Editing a nanobody against a Streptococcus suis sigma factor

The surface this nanobody covers is helical and rich in acidic side chains, with polar, basic and hydrophobic residues among them. It belongs to an RNA polymerase ECF family sigma factor from Streptococcus suis. None of these binders has been made or tested, and all structures and outcomes are predictions.

The target sequence is: MNIEQRLKKLKHFEILVRSKQRERNVLGSTISQFSDEMTEKAKNRCRAIDDEISWLYDEREQLVHDIEHLDDPVESIVLRLYYVEDKPWNVIAYDMNCSIRTLQNIKRSAIRNLSKKINQVE

The starting nanobody is: EVQLVESGGGLVQPGGSLRLSCAASGFTFSAGFMSWVRQAPGKGLEWIGRISGRGYTRYNPSLKSLVTISRDNSKNTLYLQMNSLRAEDTATYYCARLNYSNYGFEYWGQGTTVTVSS

Co-folded model of the target and the binder:
């Protein structure tokens, strides 16, 4: 998964996590209605969901850390506002007093620099 | 089914060092955050720090220079290294696991007691 796809996933983090939590809750609350065989399959799915949520939080921490440590603080701010805080471009443009085109150019540069930073760690 | 067992506590003199261990089972240890928390006698819980599955740490600023959290995913073990111990570090030390599937519900060990006394 490339860095831009990881960032898009981060932008929808809360929705993705809540969807998995809801699946987990429904499955857990109905498990007593299953046969013994279906109960084991349901428990395995619950454990898988728990792992998936844990890995989403690890990924979020990793990306937030990498964003915060970009050399250019303006690039760091733009990525944080757009992907972590999930703000629309018009809000960011107003807050930063610059055009949406300028912000999108900064984002493109920030993604390239983030990708370089991540790929330097082998 | 989740089990966290702390060990390595005991009596230590001021200025001494200790490494605490937390043996984990019943979950995928390498995924997700692990934490250390302590409770001094008659006081509330004090957060020490956390470590991500990939090893990134964050610490309580008041303790940052005294402690180091690490993990060994091959041994399913979390560590707390404490240096330059003082009497005020006397506490029961707990490891904890966040379970975000239950809206951030945490699992705790039974604790290990550290006493710093001359």
């Amino acid at each position: 998964m490339n860095i831009e796809q990881r960032l898009k996933k981060l932008k929808h983090f809360e929705i993705l996590v809540r969807s998995k939590q809801r699946e987990r809750n429904v499955l857990g609350s109905t498990i007593s209605q299953f046969s013994d065989e279906m109960t084991e399959k349901a428990k395995n799915r619950c454990r898988a969901i728990d792992d998936e949520i844990s890995w989403l939080y690890d990924e979020r921490e990793q990306l937030v850390h990498d964003i915060e440590h970009l050399d250019d603080p303006v690039e760091s701010i733009v990525l944080r506002l757009y992907y972590v805080e999930d703000k629309p471009w018009n809000v960011i443009a107003y807050d930063m007093n610059c055009s949406i085109r300028t912000l999108q150019n900064i984002k493109r540069s920030a993604i390239r620099n983030l990708s370089k930073k991540i790929n330097q760690v082998e | 089914e989740v089990q966290l067992v702390e060990s390595g506590g005991g009596l230590v003199q001021p200025g001494g060092s200790l490494r605490l261990s937390c043996a984990a089972s019943g979950f995928t240890f390498s995924a997700g955050f692990m934490s250390w928390v302590r409770q001094a006698p008659g006081k509330g819980l004090e957060w020490i720090g956390r470590i991500s599955g990939r090893g990134y740490t964050r610490y309580n600023p008041s303790l940052k220079s005294l402690v180091t959290i690490s993990r060994d995913n091959s041994k399913n073990t979390l560590y707390l290294q404490m240096n330059s111990l003082r009497a005020e570090d006397t506490a029961t030390y707990y490891c904890a696991r966040l379970n975000y599937s239950n809206y951030g519900f945490e699992y705790w060990g039974q604790g290990t007691t550290v006493t710093v006394s001359s």

Residues are numbered sequentially along each chain, not by an antibody scheme. Each variant is built on the best design so far, called the parent, and compared with it.

What does G32A/Y100F do to the starting design? It raises predicted affinity, and the variant becomes the parent. The start has no reliable placement on the target, but now Phe100 in CDR3 rests against target Ile53 and Tyr57 while its backbone hydrogen-bonds to target Gln21. A nonpolar ring plausibly suits this hydrophobic patch. Ala32 in CDR1 makes no lasting contact, though it may help shape its loop, so neither edit gets sole credit.

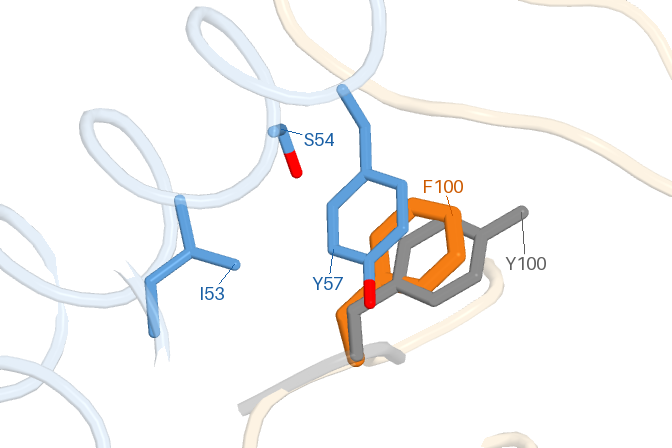
Y100F is shown with target Ile53, Ser54 and Tyr57, the old side chain in gray, the new one in orange and target residues in blue. Only one of the repeated predictions is pictured each time, with dashes for its possible hydrogen bonds; the text counts only contacts that most of the models share.

How does S52H/G53K in CDR2 fare? It underperforms badly in silico. In the parent, Ser52 and the backbone of Gly53 both hydrogen-bond to target Asp58, whereas the variant cannot be placed with confidence. Lysine might seem to suit an acidic surface, but larger side chains probably crowd this close approach.

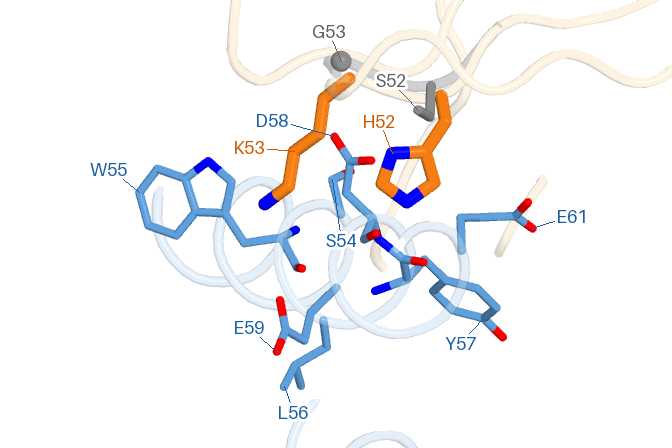
S52H/G53K is overlaid on the parent's pose near target Tyr57, Asp58 and Glu61.

What comes of R58Y, also in CDR2? Predicted affinity is far lower. Binder Arg58 forms a salt bridge with target Glu61, and with tyrosine there no clear binding mode emerges. Losing the positive charge is the likely cause.

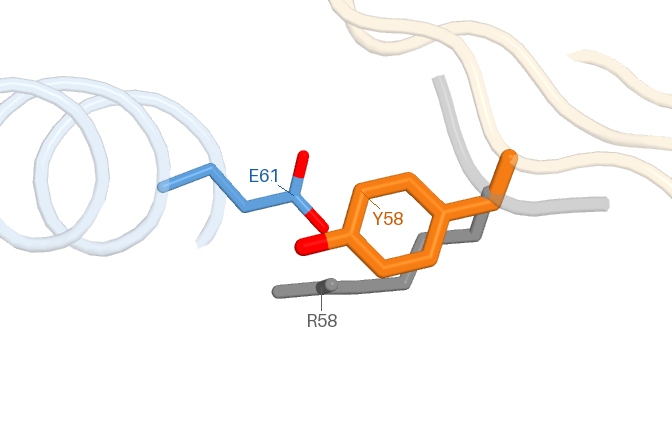
R58Y appears beside target Glu61.

How does CDR3 take S101E/F105L? The variant is a much poorer predicted binder. The parent's Ser101 hydrogen-bonds to target Asp50, so glutamate would bring like charges together, which may explain why the docking becomes uncertain. Binder Phe105 has no steady hold on the target, but replacing it could disturb the loop's support.

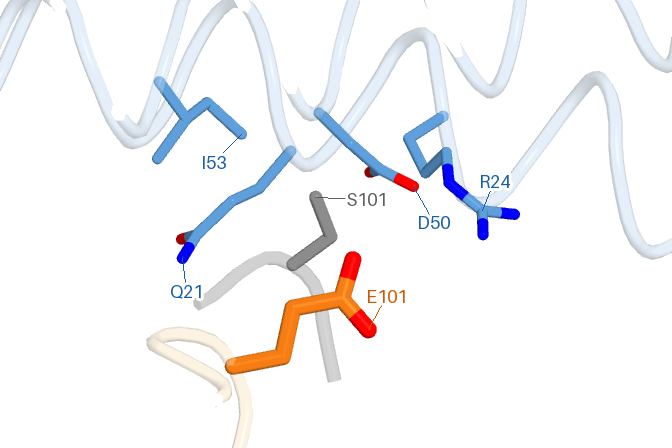
S101E is drawn with target Gln21, Arg24, Asp50 and Ile53.

What happens with F33G/F100I? Predicted affinity falls sharply. Phe33 in CDR1 lies against target Tyr57, Asp58 and Glu61, and binder Phe100 meets the same tyrosine along with target Ile53. Glycine removes one ring and isoleucine trades the other for a branched chain. The complex is no longer well defined, perhaps for want of those flat packing faces.

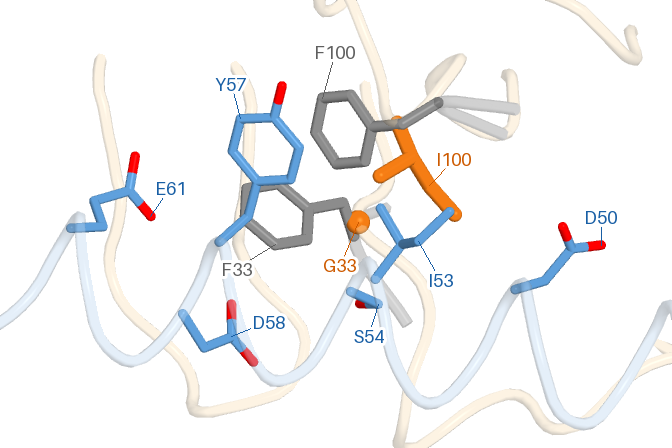
F33G/F100I is shown with target Ile53, Tyr57, Asp58 and Glu61.

What does S52Y do on its own? It makes a far poorer predicted binder. The parent's hydrogen bond from Ser52 to target Asp58 gives way to an unresolved interface. Tyrosine also has a hydroxyl, but carries it at the end of a bulky ring, which suggests that size and reach matter here.

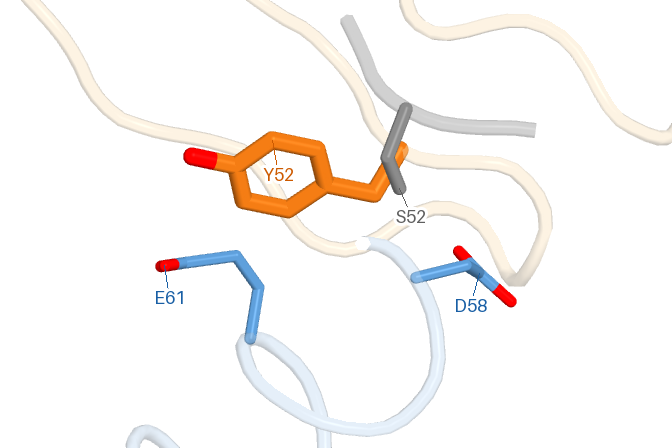
S52Y sits near target Asp58 and Glu61.

How does A31G/F100Y compare with the parent? It underperforms by a wide margin in silico. Ala31 in CDR1 only grazes target Asp51 and Ser54, while binder Phe100 covers target Ile53 and Tyr57. Like the start, this variant has no dependable pose. The restored hydroxyl may fit that patch poorly, although glycine could also loosen CDR1.

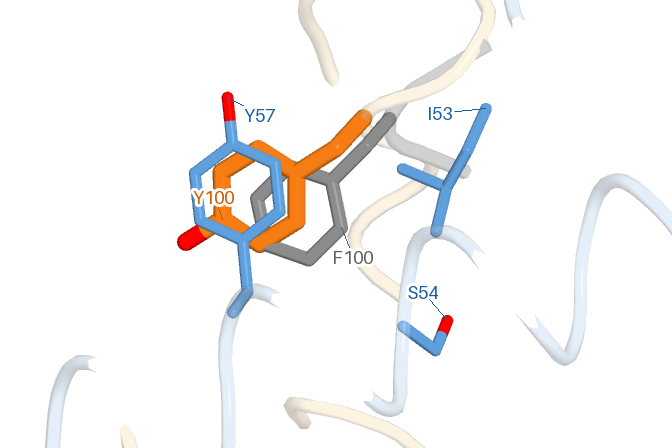
F100Y is drawn with target Ile53, Ser54 and Tyr57.

What is the effect of F33L/R54T? Predicted affinity is much lower. Despite lying near target Arg6, Arg54 in CDR2 forms salt bridges with target Asp58 and Glu59 and a hydrogen bond with target Gln62. Threonine lacks its charge and reach, and leucine gives up the ring of binder Phe33. Either loss could explain why the variant finds no settled position.

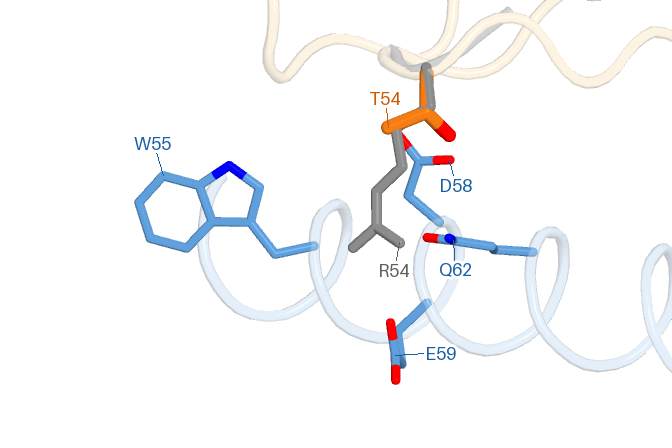
R54T is overlaid on the parent's pose near target Trp55, Asp58, Glu59 and Gln62.

Where does R50N/Y56H in CDR2 lead? The result is a much poorer predicted binder. The parent's Arg50 pairs with target Glu61, and its Tyr56 lies along target Glu61, Gln62 and His65. Asparagine cannot keep the salt bridge, and histidine offers a smaller, more polar ring. One or both changes may underlie the variant's uncertain placement.

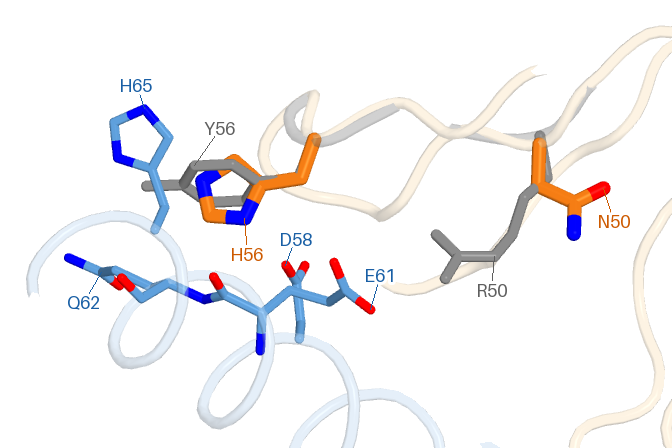
R50N/Y56H is set on the parent's pose beside target Asp58, Glu61, Gln62 and His65.

What about T28E/Y56T? It underperforms heavily in silico, with no convincing complex. Thr28 in CDR1 just brushes target Asp51, so glutamate there may be repelled. Threonine is also probably too short to replace binder Tyr56 against target Glu61, Gln62 and His65.

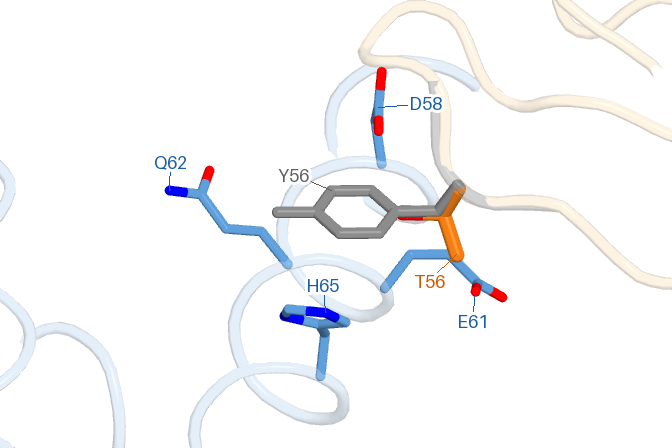
Y56T is overlaid on the parent's pose near target Glu61, Gln62 and His65.

How do the neighboring edits F100Y/S101E turn out? Predicted affinity drops steeply, and the pose becomes unreliable. CDR3 gains a hydroxyl where it met target Ile53 and Tyr57, and a negative charge where it bonded to target Asp50. Both edits have appeared in poorer variants, but always with a partner, so their separate costs are unknown.

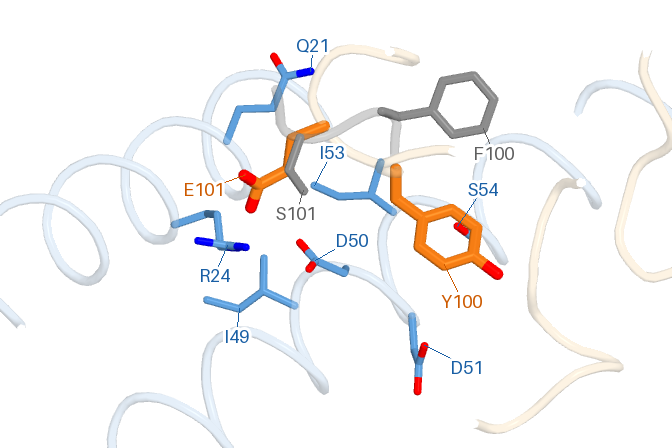
F100Y/S101E is laid on the parent's pose near target Gln21, Asp50 and Ile53.

What follows from F100Q/Y103Q? This is a far poorer predicted binder. Polar amides replace the CDR3 rings of Phe100, which packs against target Ile53 and Tyr57, and Tyr103, which only skims target Gln21. No firm docking remains, and the loss of hydrophobic packing is a reasonable explanation.

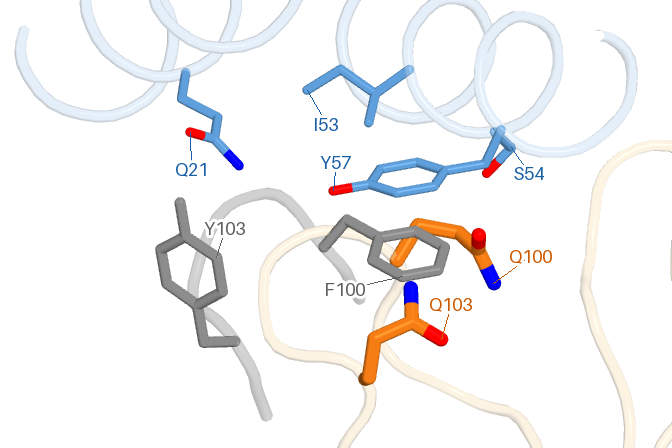
F100Q/Y103Q appears with target Gln21, Ile53, Ser54 and Tyr57.

How does A31M/S101Y fare? It outperforms the parent in silico, and both edits are carried forward. Where binder Ala31 hardly reached the target, Met31 packs against target Asp51 and Trp55. At binder position 101, serine's hydrogen bond to target Asp50 is exchanged for a ring resting on target Arg24. The larger side chains probably bury more surface, though their contributions cannot be separated.

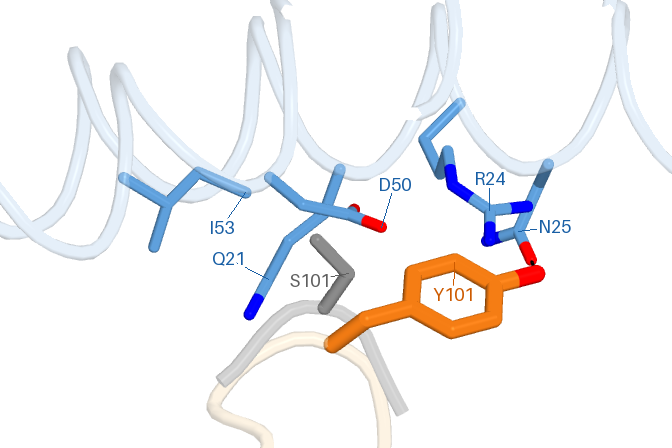
S101Y is shown with target Gln21, Arg24, Asn25 and Asp50.

What does F33Y/F100Y do to this parent? It lowers predicted affinity greatly. Each edit only adds a hydroxyl to a ring that touches target Tyr57, yet the binding mode becomes unclear. Burying a polar group may be costly at either site, and every design so far with tyrosine at binder position 100 has lacked a reliable pose.

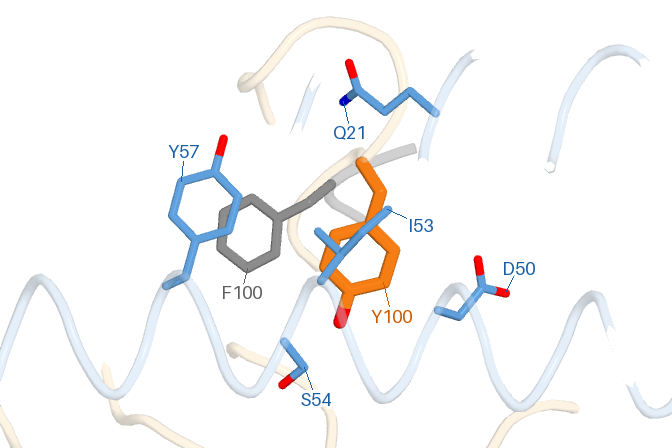
F100Y is drawn among target Gln21, Ile53, Ser54 and Tyr57.

What comes of E106D in CDR3? The variant is a better predicted binder and becomes the parent. The edit keeps the negative charge and shortens the side chain by one methylene. Neither residue is in steady contact with the target, so direct contacts do not explain the gain. An effect on loop shape is possible.

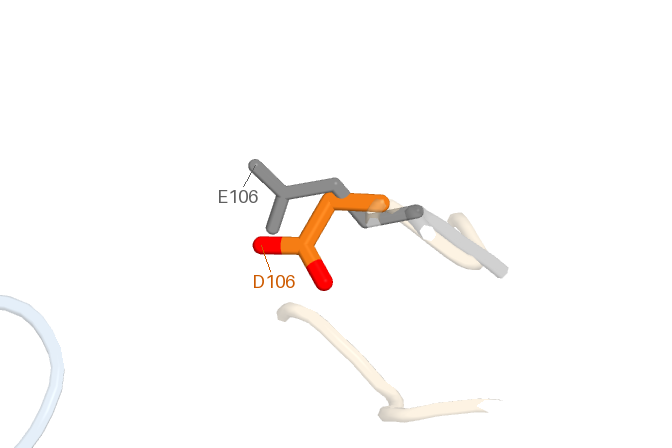
E106D is shown with no target residue close enough to draw.

How does CDR2 take S52K/R54Y? Predicted affinity is far lower. Binder Ser52 hydrogen-bonds to target Asp58, and binder Arg54 pairs with target Asp58 and Glu59. The variant preserves the loop's net charge but has no trustworthy placement, suggesting that the position of the charge and the size of residue 52 may both matter.

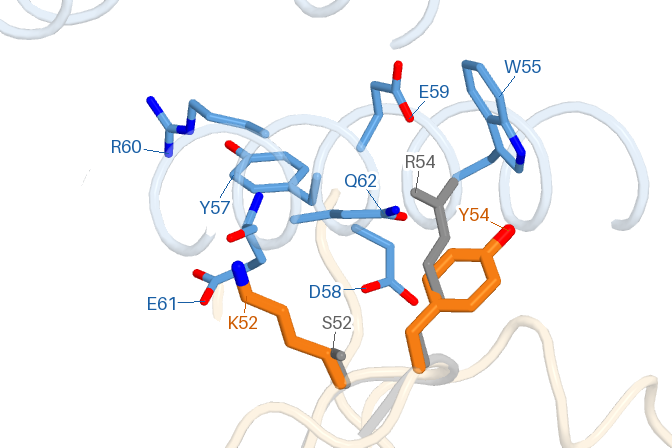
S52K/R54Y is overlaid on the parent's pose near target Asp58, Glu59 and Gln62.

What happens with F100V/Y101F? It underperforms severely in silico. In this parent, Tyr101 packs against target Arg24 and Asn25 and hydrogen-bonds to the latter. Phenylalanine lacks its hydroxyl, while valine would cover less of target Ile53 and Tyr57 than binder Phe100 does. Either change could account for the ill-defined complex.

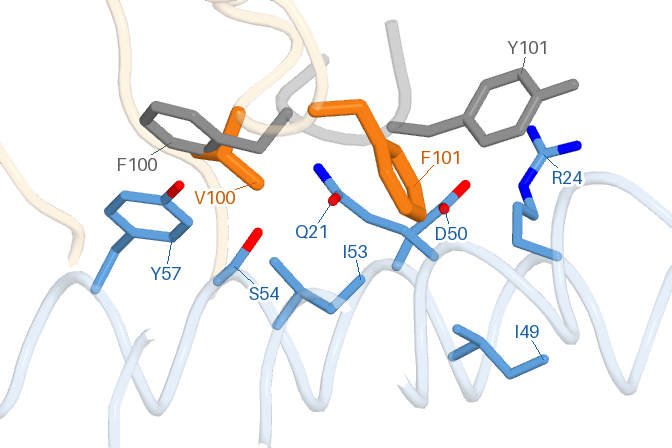
F100V/Y101F appears with target Gln21, Arg24, Ile53 and Tyr57.

What is the effect of F33H/S52Y? It gives a much poorer predicted binder, without a secure pose. S52Y was very costly alone in an earlier parent, probably through crowding at target Asp58, and may suffice here. Histidine could also weaken the packing of binder Phe33 against target Tyr57, Asp58 and Glu61.

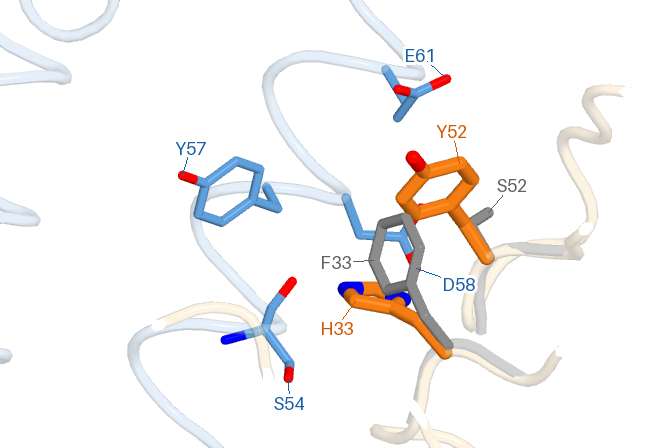
F33H/S52Y is set on the parent's pose beside target Ser54, Tyr57, Asp58 and Glu61.

The best design overall carries A31M/G32A/Y100F/S101Y/E106D. It is a far better predicted binder than the start, and its interface is modelled with moderate confidence.

Its sequence is: EVQLVESGGGLVQPGGSLRLSCAASGFTFSMAFMSWVRQAPGKGLEWIGRISGRGYTRYNPSLKSLVTISRDNSKNTLYLQMNSLRAEDTATYYCARLNFYNYGFDYWGQGTTVTVSS

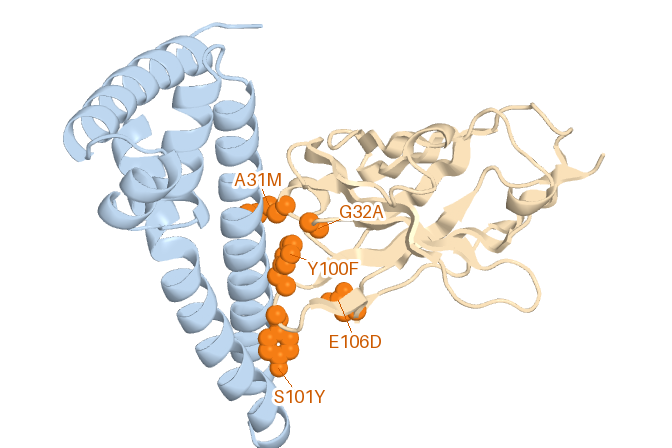
The whole final complex shows the target in pale blue, the binder in pale orange and the side chains that differ from the start as orange spheres.

What does this target want from a binder? The predictions favor a CDR2 that complements its acidic patch: binder Arg50 and Arg58 at target Glu61, binder Arg54 at target Asp58 and Glu59, and small Ser52 and Gly53 that let the loop hydrogen-bond to target Asp58. They also favor aromatic packing, with binder Phe33 and Phe100 around target Tyr57 and binder Tyr56 along target Glu61, Gln62 and His65. Binder Met31 extends the contact to target Trp55, binder Tyr101 reaches target Arg24 and Asn25, and binder Tyr103 hydrogen-bonds to target Gln21 and Tyr57.

The clearest things to avoid in the binder are bulk at position 52 and trading Arg58 for an uncharged ring. Paired edits also argue, less directly, against removing the other CDR2 arginines, shrinking the interface rings, placing tyrosine at position 100, or adding glutamate near target Asp50 and Asp51.